# Shaping an antibody Fv against a DUF1918 protein

Our target is a DUF1918 domain-containing protein from an unclassified Amycolatopsis: MHAQPGDWLVVKGVRLDLPEQRGRIVATGKPDGSPPFTVRWLADDRVTTVFPGSDAVVLTETEIAEQDRKERSRFERLRALRRAKRGAHDART

Our starting binder is an antibody Fv, with a heavy and a light variable domain: VH: QVQLVQSGAEVKKPGSSVKVSCKASGGSFRRSYIGWVRQAPGQGLEWVGSVIPLFDIINYARKFQGRVTITADKSSNIAYMELTSLRFEDTAVYYCARAALNPIRGGSGYYLDQRYVWGQGTTVTVSS VL: QSALTQPPSASGSPGQSVTISCTGTYNDVVNIEFISWYQQHAGKVPKLMIFEVSKRPSGVPDRFSGSKSGNTASLTVSGLQAEDEADYYCSSFDFSELRLVFGGGTKLTVL

Here is the predicted structure of the unmutated complex.
């Protein structure tokens, strides 16, 4: 696992019922970009030294933006399907 | 609560060695950063080295490289610091200090919680 | 030379406020967000007063406060009392070497 300052640490989690946690990687412990990392957590703005686990990934700013775009696209598709289903119901009545 | 109890005071001759112990109770010994810090009479605090038992990560201050050995016994929850080839200027109080490696909520990684708890100190006197 | 610079001494009268500075060359390795402050009375173990710049451990009076501005962290002791006379150390953490870093210490005298 390697990172640069400005990348994101995304902790997927070992529990399926918990949301992923994101933190901005402020600095890396070694010049080659390997852990530990100094991370500013999105949720509470706390800065900590992090030893990441196997459930974490490093994403660039571009990769985070792409992930968010895909999630918005999926959400809009589901909303459109629900509107179409309501419209078909109303036309029958 | 975490407590650190260190071994008793020692009087040593120049050229000999000393091994100071730091027994942790309460909390997880394995998930700890344990730092060794010394203070010579009338002087400030000086980092000697550290161990993280979970990862077997050990670091030494450059000044002590080659003379210091830090180990951790996970079965007894005791960290050790051994300093060899003792000199008069090694006369100091030697402290262990512990910070938790807390699990990231719902994850498998850890973060360092830098609220250090200190042992009572071990006075090492080097005299002829 | 210490990476964290403190004045060697500070003084104040009872009831006044005193601020002790901790100036460093903070960079990717030594982060100001890791600043802690310790109080040490003569012959005693250092006591953690402030961590993560401004947070107080349980049992530390709120007249002890921490702050930062630019490259300087500060400890402020308000309502100064005789028992506040002690040595004060700032500390940070070098996360690349996993090393505790200490300032040179400040002797606080209550006049």
């Amino acid at each position: 696992m390697h990172a640069q300052p400005g990348d994101w640490l995304v902790v997927k989690g070992v529990r399926l019922d918990l949301p992923e946690q994101r933190g901005r990687i402020v600095a890396t412990g070694k010049p080659d970009g390997s852990p530990p990392f100094t991370v500013r957590w999105l949720a509470d703005d706390r800065v900590t030294t992090v030893f990441p686990g196997s459930d974490a990934v490093v994403l660039t700013e571009t990769e985070i933006a792409e992930q968010d775009r895909k999630e918005r696209s999926r959400f809009e598709r589901l909303r459109a399907l629900r509107r179409a289903k309501r419209g078909a119901h109303d036309a029958r009545t | 609560q975490v407590q650190l109890v260190q071994s008793g005071a020692e009087v040593k001759k120049p050229g000999s060695s000393v091994k100071v112990s730091c027994k942790a109770s309460g909390g997880s010994f394995r998930r700890s950063y344990i730092g060794w810090v010394r203070q010579a009479p009338g002087q400030g605090l000086e980092w000697v080295g550290s161990v993280i038992p979970l990862f077997d990560i050990i670091n030494y201050a450059r000044k002590f490289q080659g003379r210091v050995t830090i180990t951790a016994d996970k079965s007894s929850n005791i960290a050790y610091m051994e300093l060899t080839s003792l000199r008069f200027e090694d006369t100091a109080v030697y402290y262990c200090a512990r910070a938790a490696l807390n699990p990231i909520r719902g994850g498998s990684g850890y973060y360092l919680d830098q609220r250090y708890v200190w042992g009572q100190g071990t006075t090492v006197t080097v005299s002829s | 030379q210490s990476a964290l610079t403190q004045p060697p001494s500070a003084s104040g009268s009872p009831g006044q406020s005193v601020t002790i500075s901790c100036t460093g060359t903070y960079n990717d390795v030594v982060n100001i967000e890791f600043i802690s402050w310790y109080q040490q009375h003569a012959g005693k173990v250092p006591k953690l007063m402030i961590f993560e710049v401004s947070k107080r451990p349980s049992g530390v009076p709120d007249r002890f406060s921490g702050s930062k501005s630019g490259n300087t962290a500060s400890l402020t002791v308000s309502g100064l009392q005789a028992e506040d006379e002690a040595d004060y150390y700032c500390s940070s953490f070098d996360f690349s070497e996993l090393r505790l870093v200490f300032g040179g210490g400040t002797k606080l005298t209550v006049l």

The site consists mostly of target strands, notably Arg46 to Pro52, and the loops beside them. Heavy CDR-H3 runs along that strand, pairing backbone to backbone with target Thr49 and Phe51. Heavy Ile52, Phe55 and Leu101 and light Leu98 gather around target Phe51, while the light chain also covers target Val47 and the patch around Ala27 and Thr38.

Numbering is sequential along each chain and follows no antibody scheme. Each variant is compared with its parent, the best design so far. Every structure and outcome here is a computed prediction, untested by experiment.

## Heavy S108Y

Consider heavy S108Y, which tends to worsen predicted binding. In the parent, this CDR-H3 serine hydrogen-bonds to target Asp55 and the backbone of Ser54. The variant cannot be placed reliably on the target, so we can only infer that a bulky ring is a poor substitute for a small hydroxyl group against this loop.

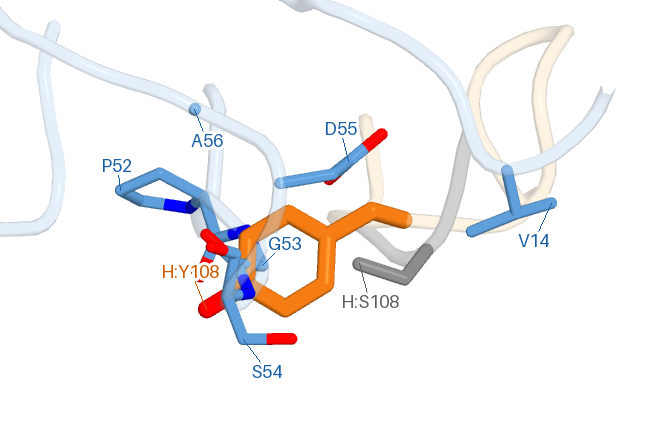
Heavy S108Y is laid onto the parent's pose near target Ser54 and Asp55, with the old side chain gray, the new one orange and the target's residues blue. Each close-up shows one of several predicted models, with close polar atoms joined by dashes; the discussion ignores those that don't recur across predictions.

## Heavy L112I

Heavy L112I is predicted to render the binder less potent. Leu112, in CDR-H3, pairs its backbone with target Thr49, and with isoleucine the binding arrangement becomes uncertain. Isoleucine offers the same backbone groups but branches closer to them, so side-chain shape may matter here.

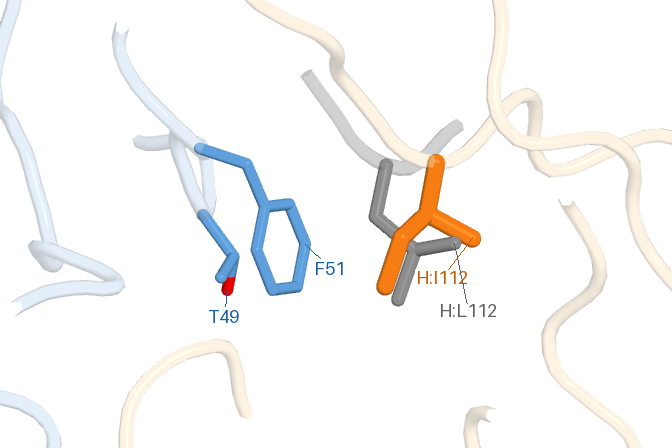
Heavy L112I is shown beside target Thr49 and Phe51.

## Heavy Y111F and L112I

With heavy Y111F and L112I, the computed affinity for the target falls. The parent's Tyr111 rests against target Thr48, next to the backbone pairing made by heavy Leu112. No dependable pose emerges for the variant. Since L112I is unfavorable alone, we cannot tell whether losing the tyrosine hydroxyl costs anything.

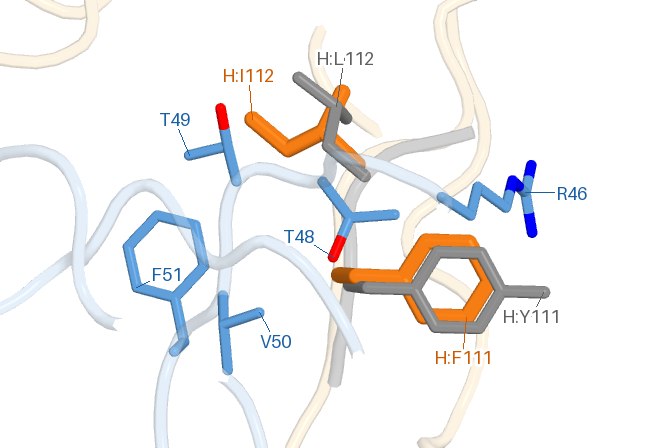
Heavy Y111F and L112I appear along target Thr48, Thr49 and Phe51.

## Heavy F55L and G107F

What happens to predicted binding with heavy F55L and G107F is that it goes down. In the parent, Phe55 of CDR-H2 leans on target Phe51, while Gly107 of CDR-H3 grazes target Val11, Gly13, Val14 and Asp55. The variant's placement is unclear. Losing an aromatic contact or crowding the loop could each be responsible.

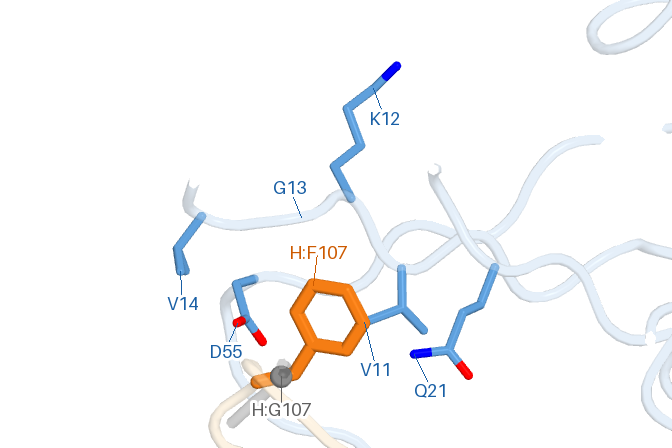
Heavy G107F is shown among target Val11, Gly13, Val14 and Asp55.

## Heavy L112S

Now consider heavy L112S, which is expected to weaken binding. The pose is too uncertain to tell us whether the backbone pairing with target Thr49 survives. A small polar residue and leucine's own isomer both fare worse, suggesting that this position benefits from leucine's particular combination of bulk and shape.

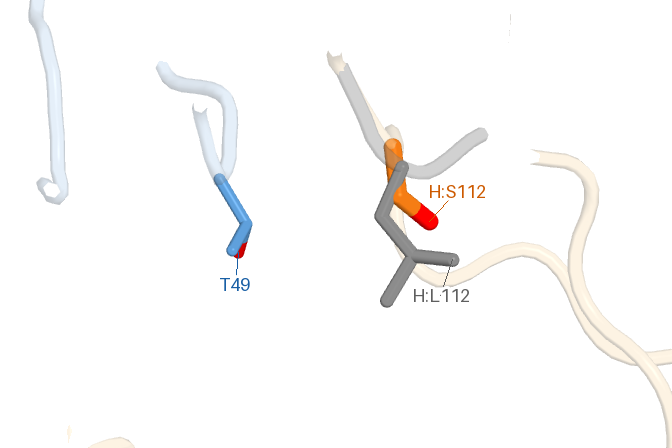
Heavy L112S is shown next to target Thr49.

## Heavy G107N

Heavy G107N renders the binder more potent in the prediction. Where glycine only brushed the target, Asn107 lies against target Asp55 and makes backbone-to-backbone hydrogen bonds with Ser54 and Asp55.

Its neighbors adjust. Heavy Arg105 gives up a hydrogen bond to target Gln21, meets Val11 and bonds to the backbones of Lys12 and Pro19. Heavy Gly106 and Ser108 lose their bonds to target Val14 and Ser54, respectively. Because asparagine's new bonds use its backbone, it may help by favoring a different loop shape. This variant becomes the parent.

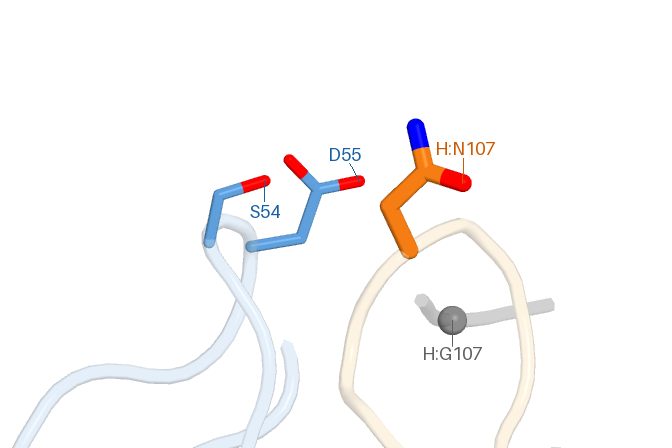
Heavy G107N is shown by target Ser54 and Asp55, with the old binder laid onto the new pose.

## Light E33V

With light E33V, the modelled affinity falls sharply. Glu33, in CDR-L1, sits against target Val47, and the valine variant yields no trustworthy pose. Valine might seem a natural partner for valine, but it is shorter than glutamate and uncharged. Target Arg40 is nearby, so the lost negative charge may matter.

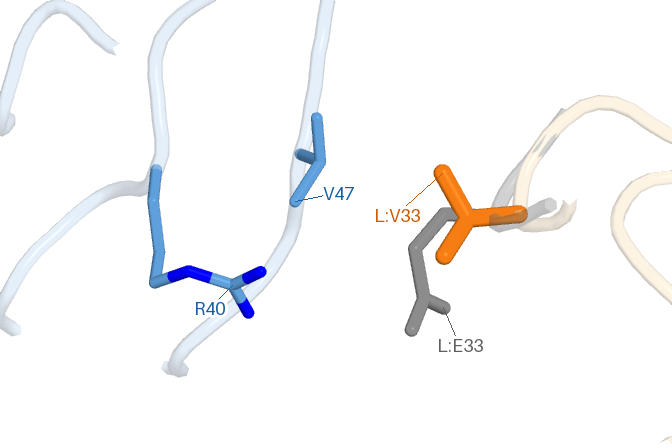
Light E33V is shown with target Arg40 and Val47.

## Heavy I57Y and G109Y

What happens with heavy I57Y and G109Y is that predicted binding goes down. Ile57, in CDR-H2, has no lasting contact with the target, while Gly109, in CDR-H3, skims target Phe51, Pro52 and Gly53. We get no clear placement for the variant. A tyrosine may not fit where the glycine sits, though the pair cannot establish that.

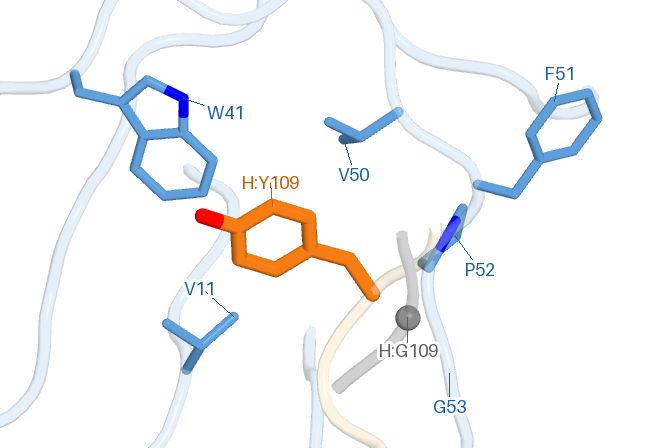
Heavy G109Y is shown near target Phe51, Pro52 and Gly53.

## Heavy R105V and light F95Q

Consider heavy R105V with light F95Q, which together improve predicted binding greatly. Heavy Arg105 reached target Val11, Lys12, Pro19 and Gln21, whereas the compact valine settles against Gly13 and Val14.

In CDR-L3, Phe95 covered target Ala27, Thr28, Gly29, Pro36, Thr38 and Thr49. Glutamine stays against Thr38 and hydrogen-bonds to the Thr38 and Thr49 side chains and the Pro36 and Thr38 backbones. Light Ser96 loses touch with target Gly29. We cannot divide the credit between the edits, and both pass into the new parent.

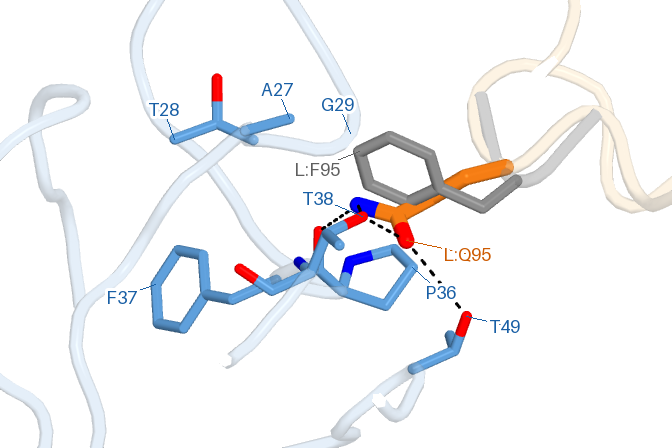
Light F95Q is shown against target Ala27, Pro36, Thr38 and Thr49.

## Light Q95I

Light Q95I is predicted to render the binder more potent. Glutamine's hydrogen bonds disappear, and isoleucine nestles against target Ala27, Thr28, Gly29 and Thr49. A polar group must shed water to bond at an interface, so a well-fitting nonpolar side chain may be the better bargain on this patch. We carry Ile95 forward.

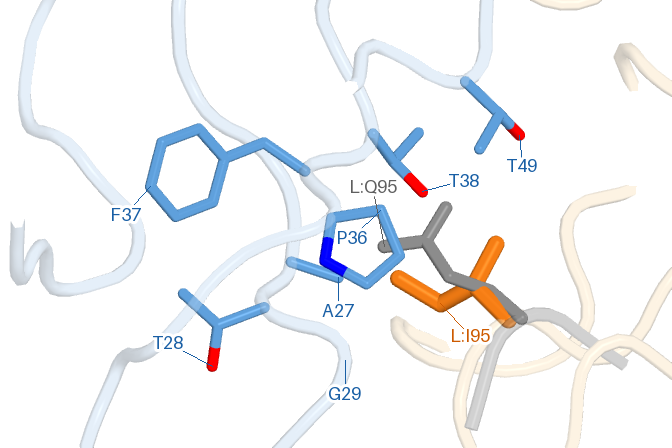
Light Q95I is shown against target Ala27, Thr28, Gly29 and Thr49.

## Heavy I104R

With heavy I104R, the computed affinity drops steeply. Ile104, in CDR-H3, made a nonpolar contact with target Val11. Arginine instead lies on target Trp41 and forms a salt bridge with Asp44, but also approaches the positive Arg46.

Heavy Asn107 loses its backbone pairing with target Ser54 and Asp55. Heavy Ser108 trades target Val11 for a hydrogen bond to Asp55, and heavy Tyr111 gains contact with target Arg46. The gains apparently cannot repay the charge repulsion and the disturbed loop.

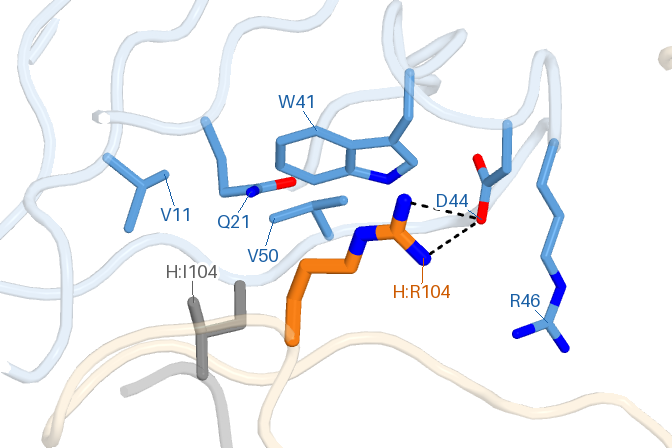
Heavy I104R is shown among target Val11, Trp41, Asp44 and Arg46.

## Heavy V105G and light F34L

What happens to predicted binding with heavy V105G and light F34L is that it stays about level. Glycine gives up valine's packing against target Gly13 and Val14, merely brushing Lys12 and Gly13. In CDR-L1, leucine keeps target Val47 but loses Thr38 and Thr48, while light Ile95 picks up target Phe37. The contacts do not readily explain why these losses cost so little. We keep the parent.

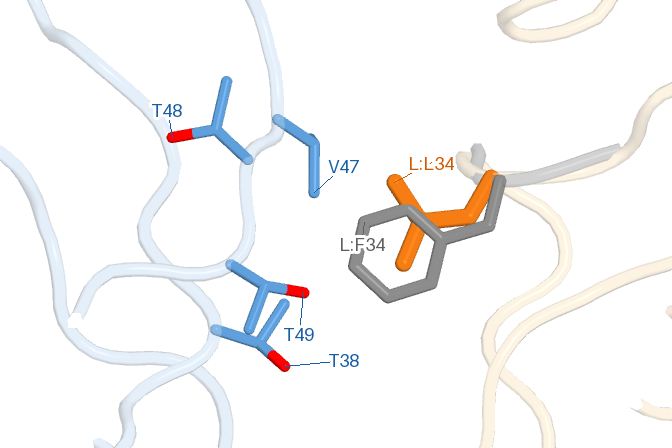
Light F34L is shown beside target Thr38, Val47 and Thr48.

## Light I95D

Consider light I95D, which tends to worsen modelled binding. Aspartate hydrogen-bonds to target Thr38 and Thr49 and still touches the latter, but leaves Ala27, Thr28 and Gly29. As with glutamine, polar bonds seem worth less here than isoleucine's packing, and partly burying a charge may add to the cost.

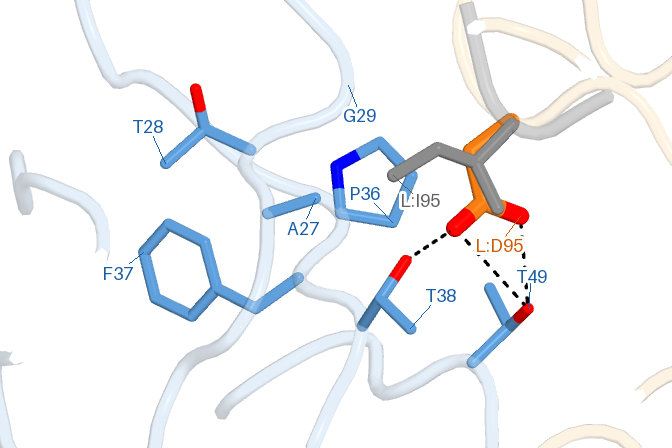
Light I95D is shown with target Ala27, Gly29, Thr38 and Thr49.

## Light E33D and F93L

Light E33D and F93L together are expected to render the binder less potent. In this parent, Glu33 forms a salt bridge with target Arg40 and touches Val47, and aspartate keeps both. In CDR-L3, Leu93 presses on target Thr49, which phenylalanine hardly reached, and light Ile95 gains target Pro36. These contacts do not account for the decline, and neither edit can be singled out.

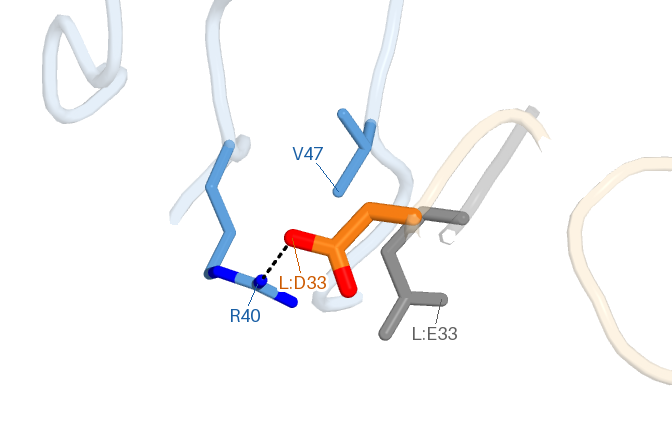
Light E33D is shown with target Arg40 and Val47.

## Heavy Y110E

With heavy Y110E, the predicted affinity falls a long way. Tyr110, in CDR-H3, pairs its backbone with target Phe51. Glutamate holds no stable contact, and the binder adopts a different pose. Although the lost bond belongs to the backbone, the aromatic side chain may support the loop shape that presents it.

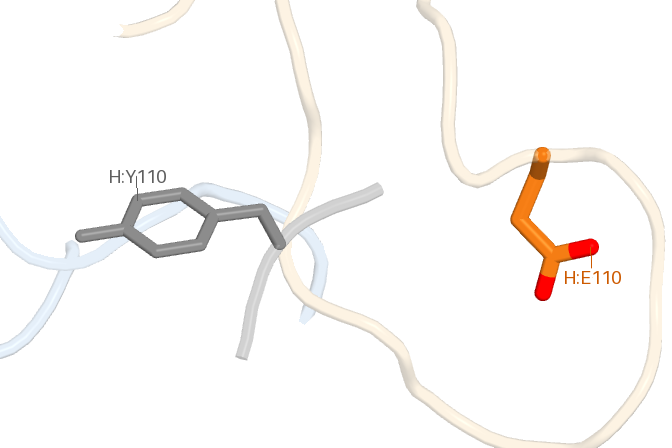
Heavy Y110E is shown with the old binder laid onto the new pose and no target residue near enough to draw.

## Heavy G109A

What happens with heavy G109A is that computed binding goes down. Glycine only skimmed the target, whereas alanine contacts target Val11 and Pro52, and heavy Ile104 gains target Val50. However, heavy Val105 loses target Val14, and heavy Asn107 loses its backbone pairing with target Ser54 and Asp55. Even a methyl group seems enough to shift this loop, which also fits the earlier variant carrying tyrosine here.

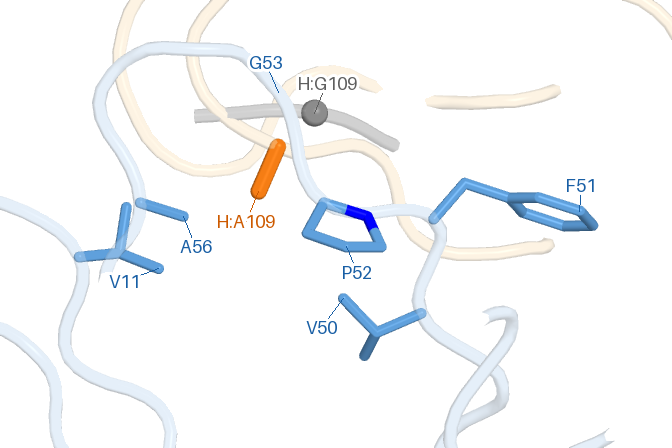
Heavy G109A is shown near target Val11, Val50 and Pro52.

## Light N31Y

Consider light N31Y, which tends to leave predicted binding alone. Asn31, in CDR-L1, makes only glancing contact with target Val26, Thr38 and Val47, and tyrosine finds no consistent partner. The position appears peripheral, and the parent stays.

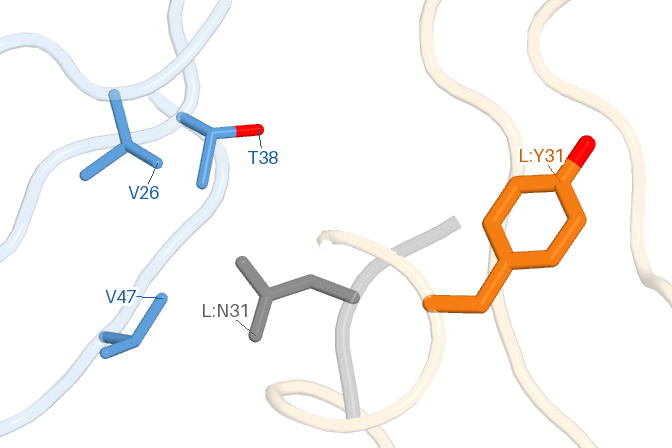
Light N31Y is shown with target Val26, Thr38 and Val47.

## The resulting design

The best design overall carries heavy R105V, heavy G107N and light F95I, the last reached by way of glutamine. It is predicted to bind far better than the start, and its interface is modelled with confidence.

Here is its sequence: VH: QVQLVQSGAEVKKPGSSVKVSCKASGGSFRRSYIGWVRQAPGQGLEWVGSVIPLFDIINYARKFQGRVTITADKSSNIAYMELTSLRFEDTAVYYCARAALNPIVGNSGYYLDQRYVWGQGTTVTVSS VL: QSALTQPPSASGSPGQSVTISCTGTYNDVVNIEFISWYQQHAGKVPKLMIFEVSKRPSGVPDRFSGSKSGNTASLTVSGLQAEDEADYYCSSFDISELRLVFGGGTKLTVL

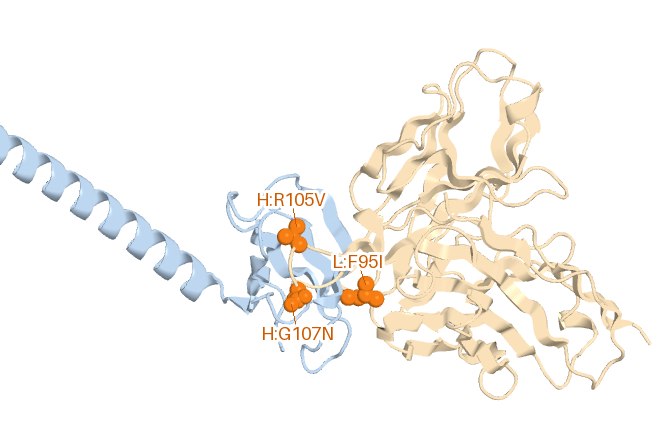
The whole final complex shows the target in pale blue and the binder in pale orange, with side chains that differ from the start as orange spheres.

## What this target wants

The predictions favor a CDR-H3 that presents its backbone to the target: heavy Tyr110 and Leu112 to target Phe51 and Thr49, and heavy Asn107 to target Ser54 and Asp55. They prefer those side chains, along with a small serine at heavy 108, glycine at 109 and a nonpolar isoleucine at 104 against target Val11. Valine serves at heavy 105, though its own contribution is never isolated. The hydrophobic cluster around target Phe51 remains in the final design.

On the light chain, the predictions favor isoleucine over glutamine or aspartate at 95, facing target Ala27 to Gly29, and glutamate at 33, beside target Arg40. Light Glu52 keeps its salt bridge to target Arg46, while light 31 and perhaps 34 are more forgiving.

They argue against adding bulk at heavy 108 or 109, placing arginine at heavy 104 or glutamate at 110, and making light 33 nonpolar. Above all, they caution against gaining a side-chain contact at the expense of CDR-H3's backbone pairing.